How does an antibody grip a surface where acids and bases sit side by side, with nonpolar patches between them? That is the problem posed by a largely helical site on a bacterial DUF86 domain-containing protein.

The target sequence: MVFKRESIEDRLMKLDQALKVLEEYKSISWDKYQADIKIQWIIERGFIIIAEMVFDIGAHILSSIYREYCDEYEEIIKGVAGKQIISQNLAKGLEGFGGFRNVLIHEYVKLDAKKVYDALTAKLDILERFKKEIAEWVAKQG

The starting antibody Fv: VH: EVQLVESGGGLVQPGGSLRLSCAASGFTVSDYWMHWVRKAPGKGLEWVARIYEDLKFIRYADSVKGRFTISADTSKNTAYLQMNSLRAEDTAVYYCSRGGTIPGRFMAYWGQGTLVTVSS VL: DIQMTQSPSSLSASVGDRVTITCRASQDIDDYLAWYQEKPGKAPKLLIYSADSLQSGVPSRFSGSRSGTDFTLTISSLQPEDFATYYCQQVDEVPFTFGQGTKVEIK

Co-folded model of the target and the binder:
Amino acid sequence: MVFKRESIEDRLMKLDQALKVLEEYKSISWDKYQADIKIQWIIERGFIIIAEMVFDIGAHILSSIYREYCDEYEEIIKGVAGKQIISQNLAKGLEGFGGFRNVLIHEYVKLDAKKVYDALTAKLDILERFKKEIAEWVAKQG
Amino acid sequence: EVQLVESGGGLVQPGGSLRLSCAASGFTVSDYWMHWVRKAPGKGLEWVARIYEDLKFIRYADSVKGRFTISADTSKNTAYLQMNSLRAEDTAVYYCSRGGTIPGRFMAYWGQGTLVTVSS
Amino acid sequence: DIQMTQSPSSLSASVGDRVTITCRASQDIDDYLAWYQEKPGKAPKLLIYSADSLQSGVPSRFSGSRSGTDFTLTISSLQPEDFATYYCQQVDEVPFTFGQGTKVEIK
């Protein structure tokens, strides 16, 4: 597999767009959130897109440049931090995001709406930081 | 509806400068890949540059790198191509185009073009 | 840079004919290939994206296909408005290079 800057750029664009959508809802009250299943679906879908882009970007970098293939999402985040592609603080802020992604995609019956709401109000800044650190890394790749 | 209108073309001497504008409506320029593509007389299409302003991603064709600068101003909803050190071979109709959101690389919308003539 | 070799450079055809234009990439570009139609004095029009996906508003007589690094644009039954120049473009990596064009003329 050959590293392609354009593949990372595509994924960052999708990540950026999903973050913009979620930002529109960041100030929603818990009462409004829990009462409107359509809003819940928009936010859940947004987080699914964000998670896919974060892990796809990390996996692509590790496999195409370093020939490393991770079995677990936590390994992907630790791997790109270990290569200094993202900061250690960012990697720590993303702890548990792999588990969150797994519930959204594979265990939806177990999904706790309050945890998704808490992620909406608390986690967008760390995800925005991931976007920015990867964009900076891409710019250095020439 | 999506519309792109180029302006700023004209006659300029070699070594001169021009700034092309691409006024957009129906979308926000910072949310999409914006491209410049040119067609020289008697020749085919040539991709020139692209920008995704929201992330500051900018790329150029080698033939213009160092001489041309692509930019975008979200407040005016306009993309620009600053062309310096112009050469006769830069003579062309210049088109701006917008990429799609998904897939973001394909140039789905085009303006009608503005003619740049570089001649003594 | 990825070179796009387009053939033929021109062809003559009659209304109703099946027209085939080919484009070969100098390396694997996956399905990152577009086809455009250009008429004199008008901007290019996107016909096909992702090698075989028909752009909205484009007649179904246009189709695209891929075999490895060889790409084909087909017009199943040529209409009078289809006399134009056609370009392929790769968008796999910058610079996003075009083929040299194929002029489709009335016989």

Numbering is sequential along each chain. All structures and binding effects here are computed predictions, not experimental findings. Each mutant is built on the best design so far, called the reference, and replaces it only by ranking higher.

## Heavy-chain 54 and 55

Heavy-chain Asp54 forms a salt bridge with target Lys20, while Leu55 rests against target Leu12, Asp16 and Lys131. How should aspartate 54 to tryptophan, with leucine 55 to glutamine, rank against the reference?

Far below it in predicted binding. No reliable pose emerges, so we can only infer that losing an ion pair and nonpolar packing together is costly.

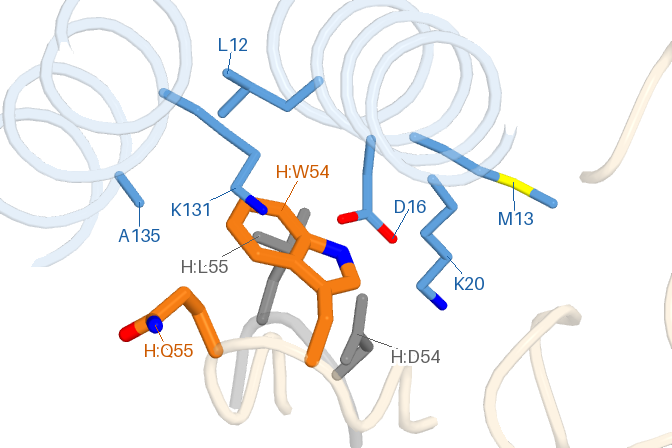
Heavy-chain aspartate 54 to tryptophan and leucine 55 to glutamine near target Asp16 and Lys20, with old side chains gray, new ones orange and target residues blue. In every panel, a dashed line is a polar contact in that particular model; the discussion ignores those that don't recur across predictions.

## Light-chain acids

Light-chain Asp92 and Glu93 both pair with target Lys4. Assume we introduce aspartate 92 to glutamine and glutamate 93 to aspartate. Is binding predicted to drop?

Yes, it is. Both salt bridges disappear, and the shorter Asp93 lies near target Glu6, probably trading attraction for repulsion.

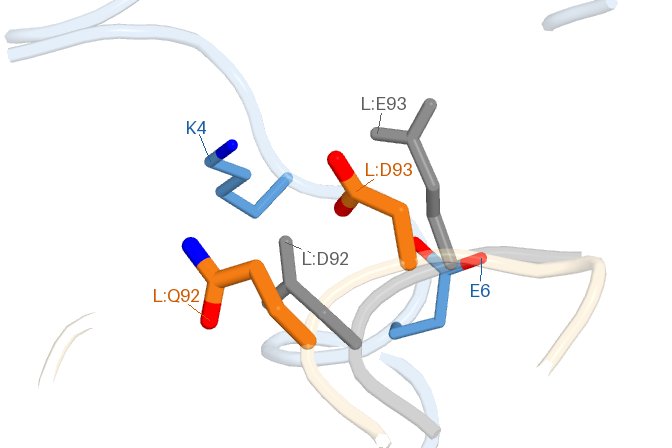
Light-chain aspartate 92 to glutamine and glutamate 93 to aspartate, near target Lys4 and Glu6.

## A smaller ring

Heavy-chain Trp33 lies against target Glu9, and light-chain Gln27 grazes target Lys4. What happens with tryptophan 33 to phenylalanine and glutamine 27 to aspartate?

Predicted binding is roughly unchanged, so the reference stays. Phe33 meets target Met13, and Asp27 has no lasting contact. The indole seems dispensable.

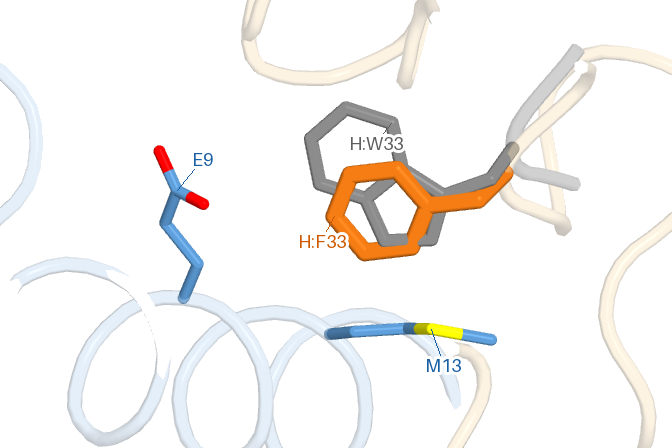
Heavy-chain tryptophan 33 to phenylalanine, near target Glu9 and Met13.

## Two heavy-chain loops

Heavy-chain Phe57 covers target Glu9, Leu12 and Ala135, Ile102 brushes target Lys14, and Lys56 and Thr101 make no stable contact. Are lysine 56 to glycine, phenylalanine 57 to leucine, threonine 101 to proline and isoleucine 102 to threonine expected to increase affinity?

Yes, an increase is expected, and all four enter the reference. Leu57 still meets target Glu9, the Pro101 backbone hydrogen-bonds to target Gln17, and Thr102 hydrogen-bonds to target Lys14. These polar contacts may explain the gain, though no substitution can be credited alone.

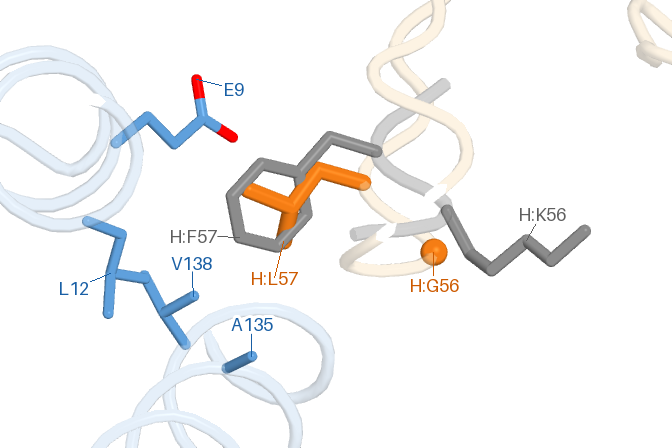
Heavy-chain phenylalanine 57 to leucine and lysine 56 to glycine, near target Glu9, Leu12 and Ala135.

## Heavy-chain 33 and 59

Heavy-chain Trp33 now touches target Glu9 and Met13, while Arg59 bridges target Glu6 and Glu9. Where should tryptophan 33 to lysine, with arginine 59 to glutamate, rank?

Far below the reference, by prediction, and with no trustworthy pose. Placing an acid beside two target acids is a plausible cause.

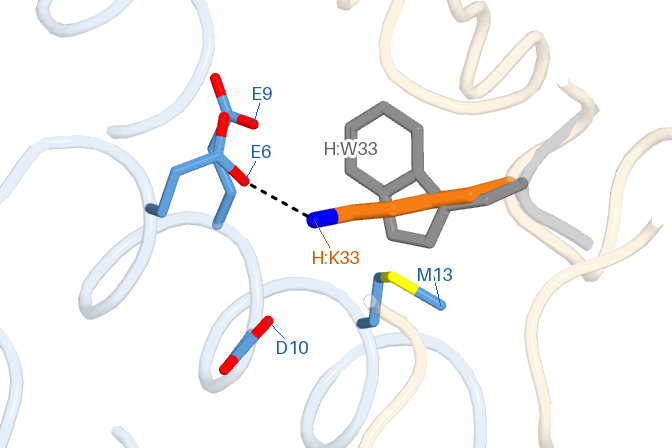
Heavy-chain tryptophan 33 to lysine, near target Glu9 and Met13.

## Across both chains

Heavy-chain Ser30 skims target Lys20, and Arg105 pairs with target Asp10. Light-chain Asp92 pairs with target Lys4, and the Val94 backbone bonds to target Glu6. Assume serine 30 to threonine, arginine 105 to glutamate, aspartate 92 to asparagine and valine 94 to alanine. Is binding predicted to drop?

Yes, steeply. Light-chain Asn92 and Ala94 hydrogen-bond to the same partners, but heavy-chain Glu105 disengages, and salt bridges to target Lys4 and Glu9 are also lost. Repulsion from target Asp10 probably contributes.

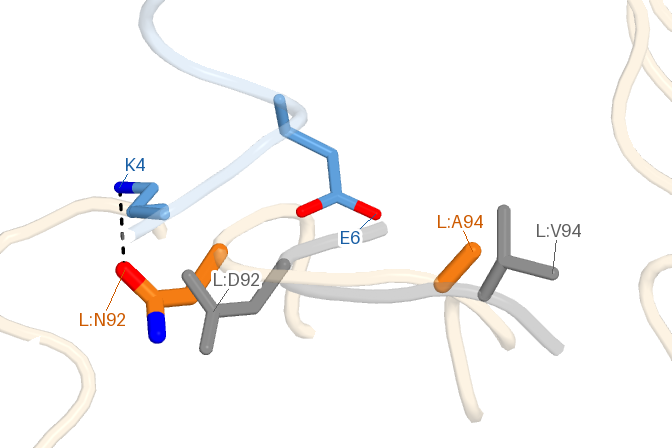
Light-chain aspartate 92 to asparagine and valine 94 to alanine, near target Lys4 and Glu6.

## Heavy-chain 55 and 101

Heavy-chain Leu55 nestles among target Leu12, Lys131 and Ala135, and Pro101 bonds to target Gln17. What happens with leucine 55 to phenylalanine and proline 101 to glycine?

Modelled binding gets much weaker. Phe55 keeps those neighbours, but Gly101 loses the hydrogen bond. Flexible glycine may loosen the loop, though the larger ring could also be responsible.

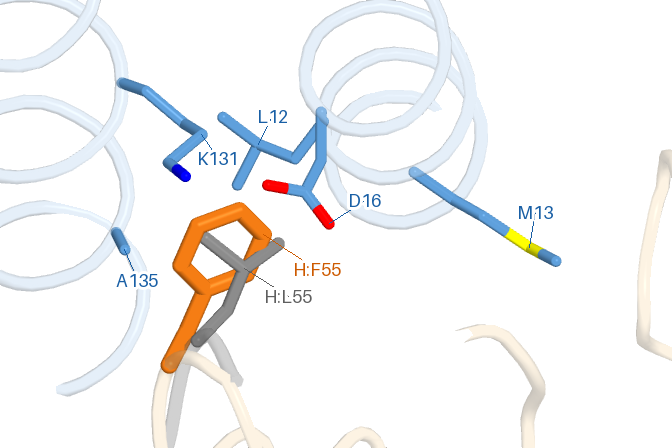
Heavy-chain leucine 55 to phenylalanine, near target Leu12, Asp16 and Lys131.

## Neighbouring aromatics

Heavy-chain Tyr32 just reaches target Met13, while Trp33 leans on target Glu9 and Met13. Are tyrosine 32 to valine and tryptophan 33 to asparagine expected to increase affinity?

No; little change is expected, and neither is kept. Val32 makes no lasting contact, but Asn33 still meets target Met13, suggesting that neither position needs a ring.

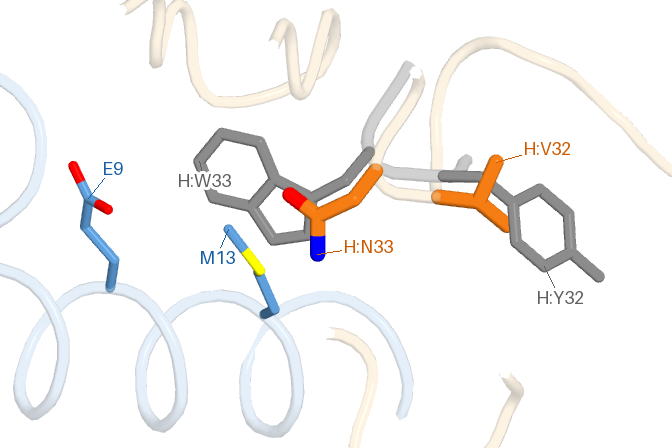
Heavy-chain tyrosine 32 to valine and tryptophan 33 to asparagine, near target Glu9 and Met13.

## Within CDR-H3

Heavy-chain Pro103 and Ala108 have no persistent target partners. How should proline 103 to leucine, with alanine 108 to valine, rank?

Above the reference in predicted binding, so both carry forward. Neither new residue engages the target, although heavy-chain Thr102 now reaches target Lys14 through a backbone hydrogen bond. The loop may shift, but the contacts do not clearly explain the gain.

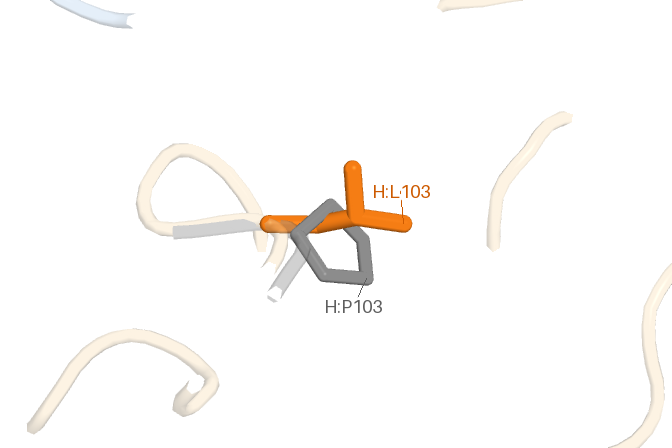
Heavy-chain proline 103 to leucine, with no target residue close enough to draw.

## Around target Asp16

Heavy-chain Tyr52 lies over target Met13 and hydrogen-bonds to target Asp16, while Asp54 pairs with target Lys20. What happens with tyrosine 52 to methionine and aspartate 54 to tyrosine?

Predicted binding weakens greatly. Met52 only grazes target Asp16, and Tyr54 rests against it. That packing apparently cannot replace a hydrogen bond and a salt bridge.

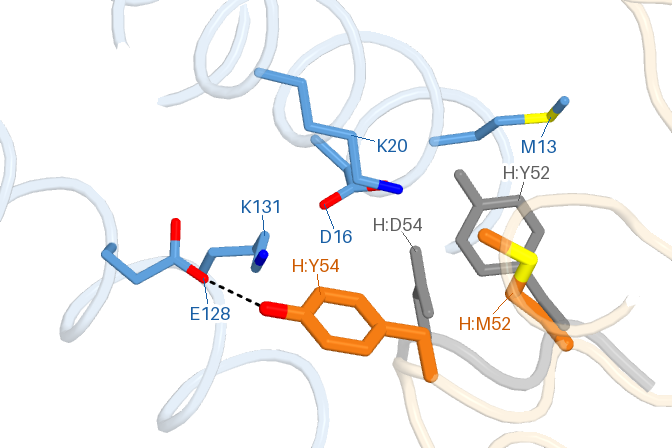
Heavy-chain tyrosine 52 to methionine and aspartate 54 to tyrosine, near target Met13, Asp16 and Lys20.

## A less polar CDR-H2

Heavy-chain Arg50 pairs with target Glu9, and Arg59 with target Glu6 and Glu9; Tyr52 and Asp54 hold the partners just described. Are arginine 50 to tyrosine, tyrosine 52 to phenylalanine, aspartate 54 to leucine and arginine 59 to tyrosine expected to increase affinity?

No; a large decrease is expected. The mutant cannot be placed with confidence, plausibly because so much charge pairing is removed.

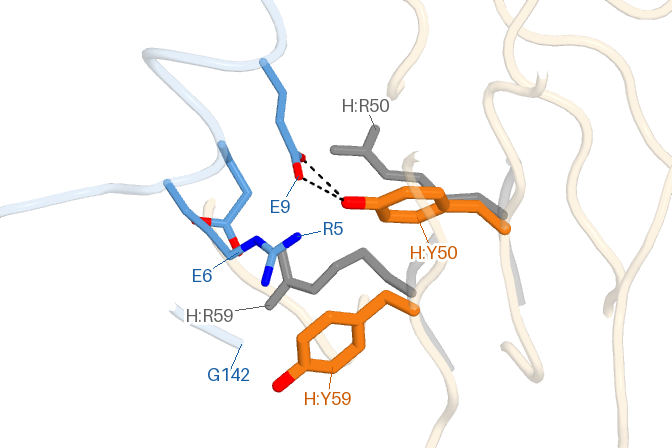
Heavy-chain arginines 50 and 59 to tyrosine, near target Arg5, Glu6 and Glu9.

## Around target Glu9

Heavy-chain Arg50 pairs with target Glu9, and Leu57 touches target Glu9 and Ala135. Where should arginine 50 to aspartate, with leucine 57 to methionine, rank?

The prediction puts it far below the reference. Met57 contacts target Glu9 and Leu12, but Asp50 finds no partner. The charge reversal is the likelier cause.

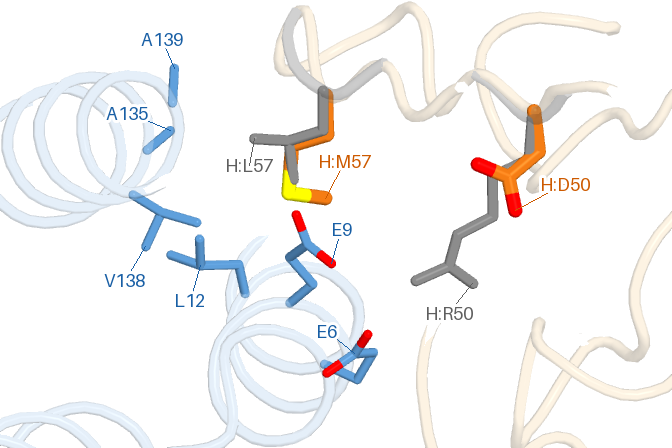
Heavy-chain arginine 50 to aspartate and leucine 57 to methionine, near target Glu9 and Leu12.

## Heavy-chain 55 and 105

Heavy-chain Leu55 contacts target Leu12, Lys131 and Ala135, while Arg105 touches target Glu6 and pairs with target Asp10. Assume leucine 55 to threonine and arginine 105 to lysine. Is binding predicted to drop?

Yes, a drop is predicted. Lys105 keeps the salt bridge but leaves target Glu6, and Thr55 retains only target Lys131. Reduced packing may be responsible, along with a lost bridge between light-chain Glu93 and target Lys4.

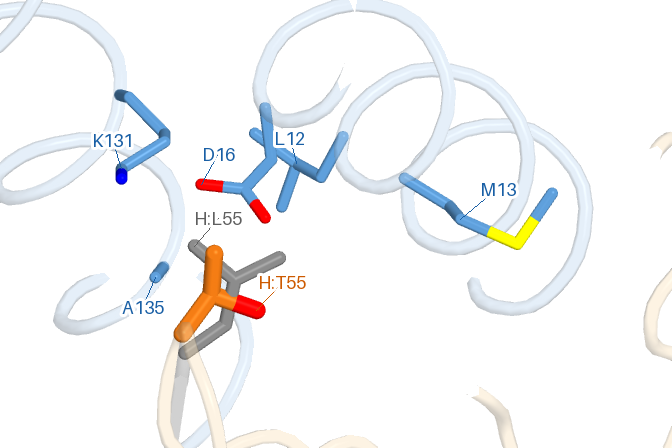
Heavy-chain leucine 55 to threonine, near target Leu12, Lys131 and Ala135.

## Between opposite charges

Heavy-chain Asp54 pairs with target Lys20 but also sits near like-charged target Asp16; Gly100 brushes target Met13. What happens with aspartate 54 to lysine and glycine 100 to leucine?

Computed binding gets weaker. Leu100 adds no real contact, and Lys54 pairs with target Asp16 while approaching target Lys20. The reversal seems merely to relocate the repulsion.

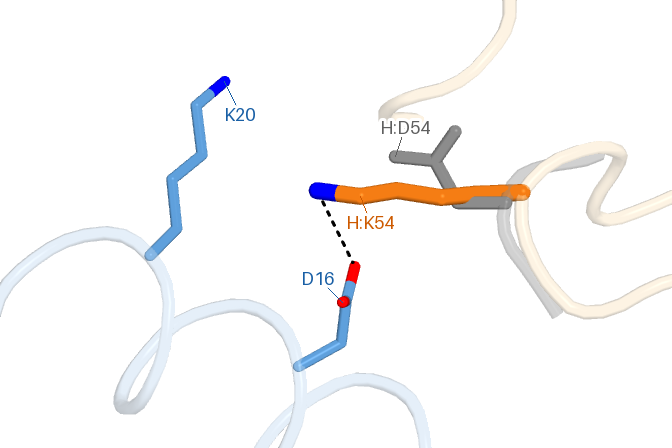
Heavy-chain aspartate 54 to lysine, near target Asp16 and Lys20.

## Glycines in CDR-H1

Heavy-chain Ser30 skims target Lys20, and Tyr32 now has no stable contact. Are serine 30 to glycine and tyrosine 32 to glycine expected to increase affinity?

Yes, an increase is expected, and this mutant becomes the reference. Neither glycine adds contacts, but heavy-chain Leu57 reaches target Ala139, and heavy-chain Arg105 hydrogen-bonds to the backbone of target Glu6. The benefit is presumably indirect.

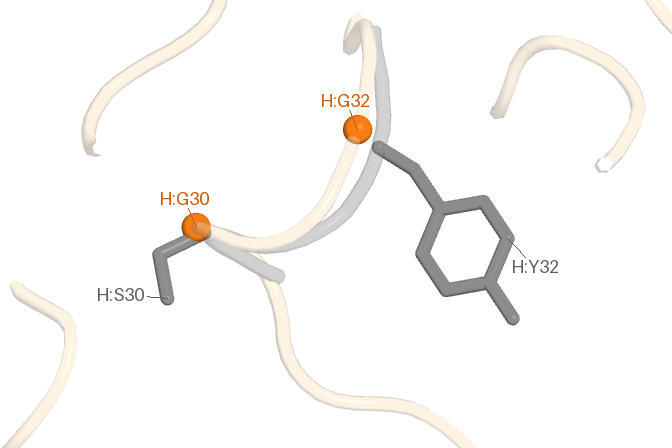
Heavy-chain serine 30 and tyrosine 32 to glycine, with no target residue close enough to draw.

## CDR-H2 and CDR-H3 together

In the heavy chain, Tyr52 bonds to target Asp16, Leu57 touches target Glu9 and Ala139, Pro101 bonds to target Gln17, and Gly104 grazes target Met13. How should tyrosine 52 to valine, leucine 57 to phenylalanine, proline 101 to threonine and glycine 104 to valine rank?

Far below the reference in predicted binding. Phe57 packs more widely and Val104 brushes target Asp10, but both hydrogen bonds vanish, as does the bridge from heavy-chain Arg59 to target Glu9. The polar losses probably outweigh the extra packing.

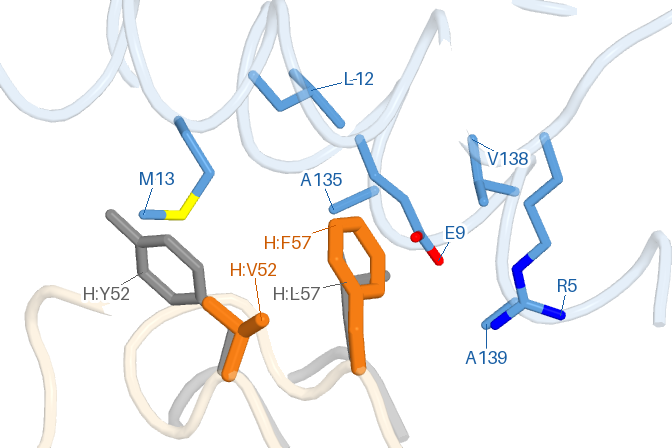
Heavy-chain tyrosine 52 to valine and leucine 57 to phenylalanine, near target Glu9, Leu12 and Met13.

## What does this target want?

The best design, predicted to bind far better than the start, carries heavy-chain Gly30, Gly32, Gly56, Leu57, Pro101, Thr102, Leu103 and Val108.

Its sequence: VH: EVQLVESGGGLVQPGGSLRLSCAASGFTVGDGWMHWVRKAPGKGLEWVARIYEDLGLIRYADSVKGRFTISADTSKNTAYLQMNSLRAEDTAVYYCSRGGPTLGRFMVYWGQGTLVTVSS VL: DIQMTQSPSSLSASVGDRVTITCRASQDIDDYLAWYQEKPGKAPKLLIYSADSLQSGVPSRFSGSRSGTDFTLTISSLQPEDFATYYCQQVDEVPFTFGQGTKVEIK

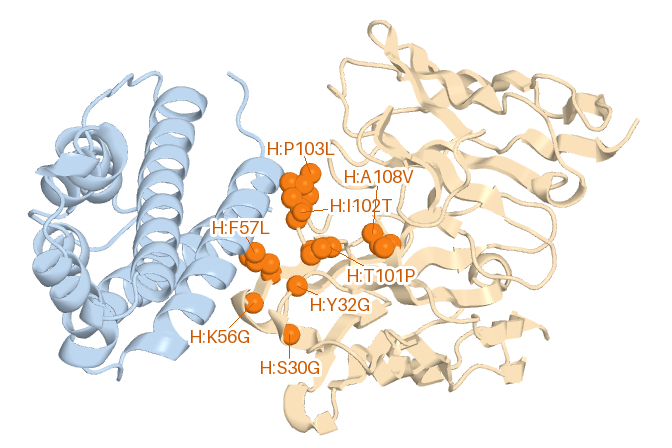
The final complex, with the target pale blue, the binder pale orange and side chains that differ from the start as orange spheres.

The predictions favor matched charges: heavy-chain arginines at 50, 59 and 105 facing target Glu6, Glu9 and Asp10, heavy-chain aspartates at 31 and 54 facing target Lys20, and light-chain Asp92 and Glu93 facing target Lys4. In the heavy chain they also favor Tyr52 for its hydrogen bond to target Asp16, leucines at 55 and 57 for packing, and Pro101 and Thr102 for backbone bonds to target Gln17 and Lys14.

Heavy-chain position 33 tolerates smaller neutral residues, and loop positions outside direct contact are worth exploring. The predictions disfavor reversing paired charges or trading polar partners for bulk. Since every mutant combines substitutions, each single-position preference remains an inference.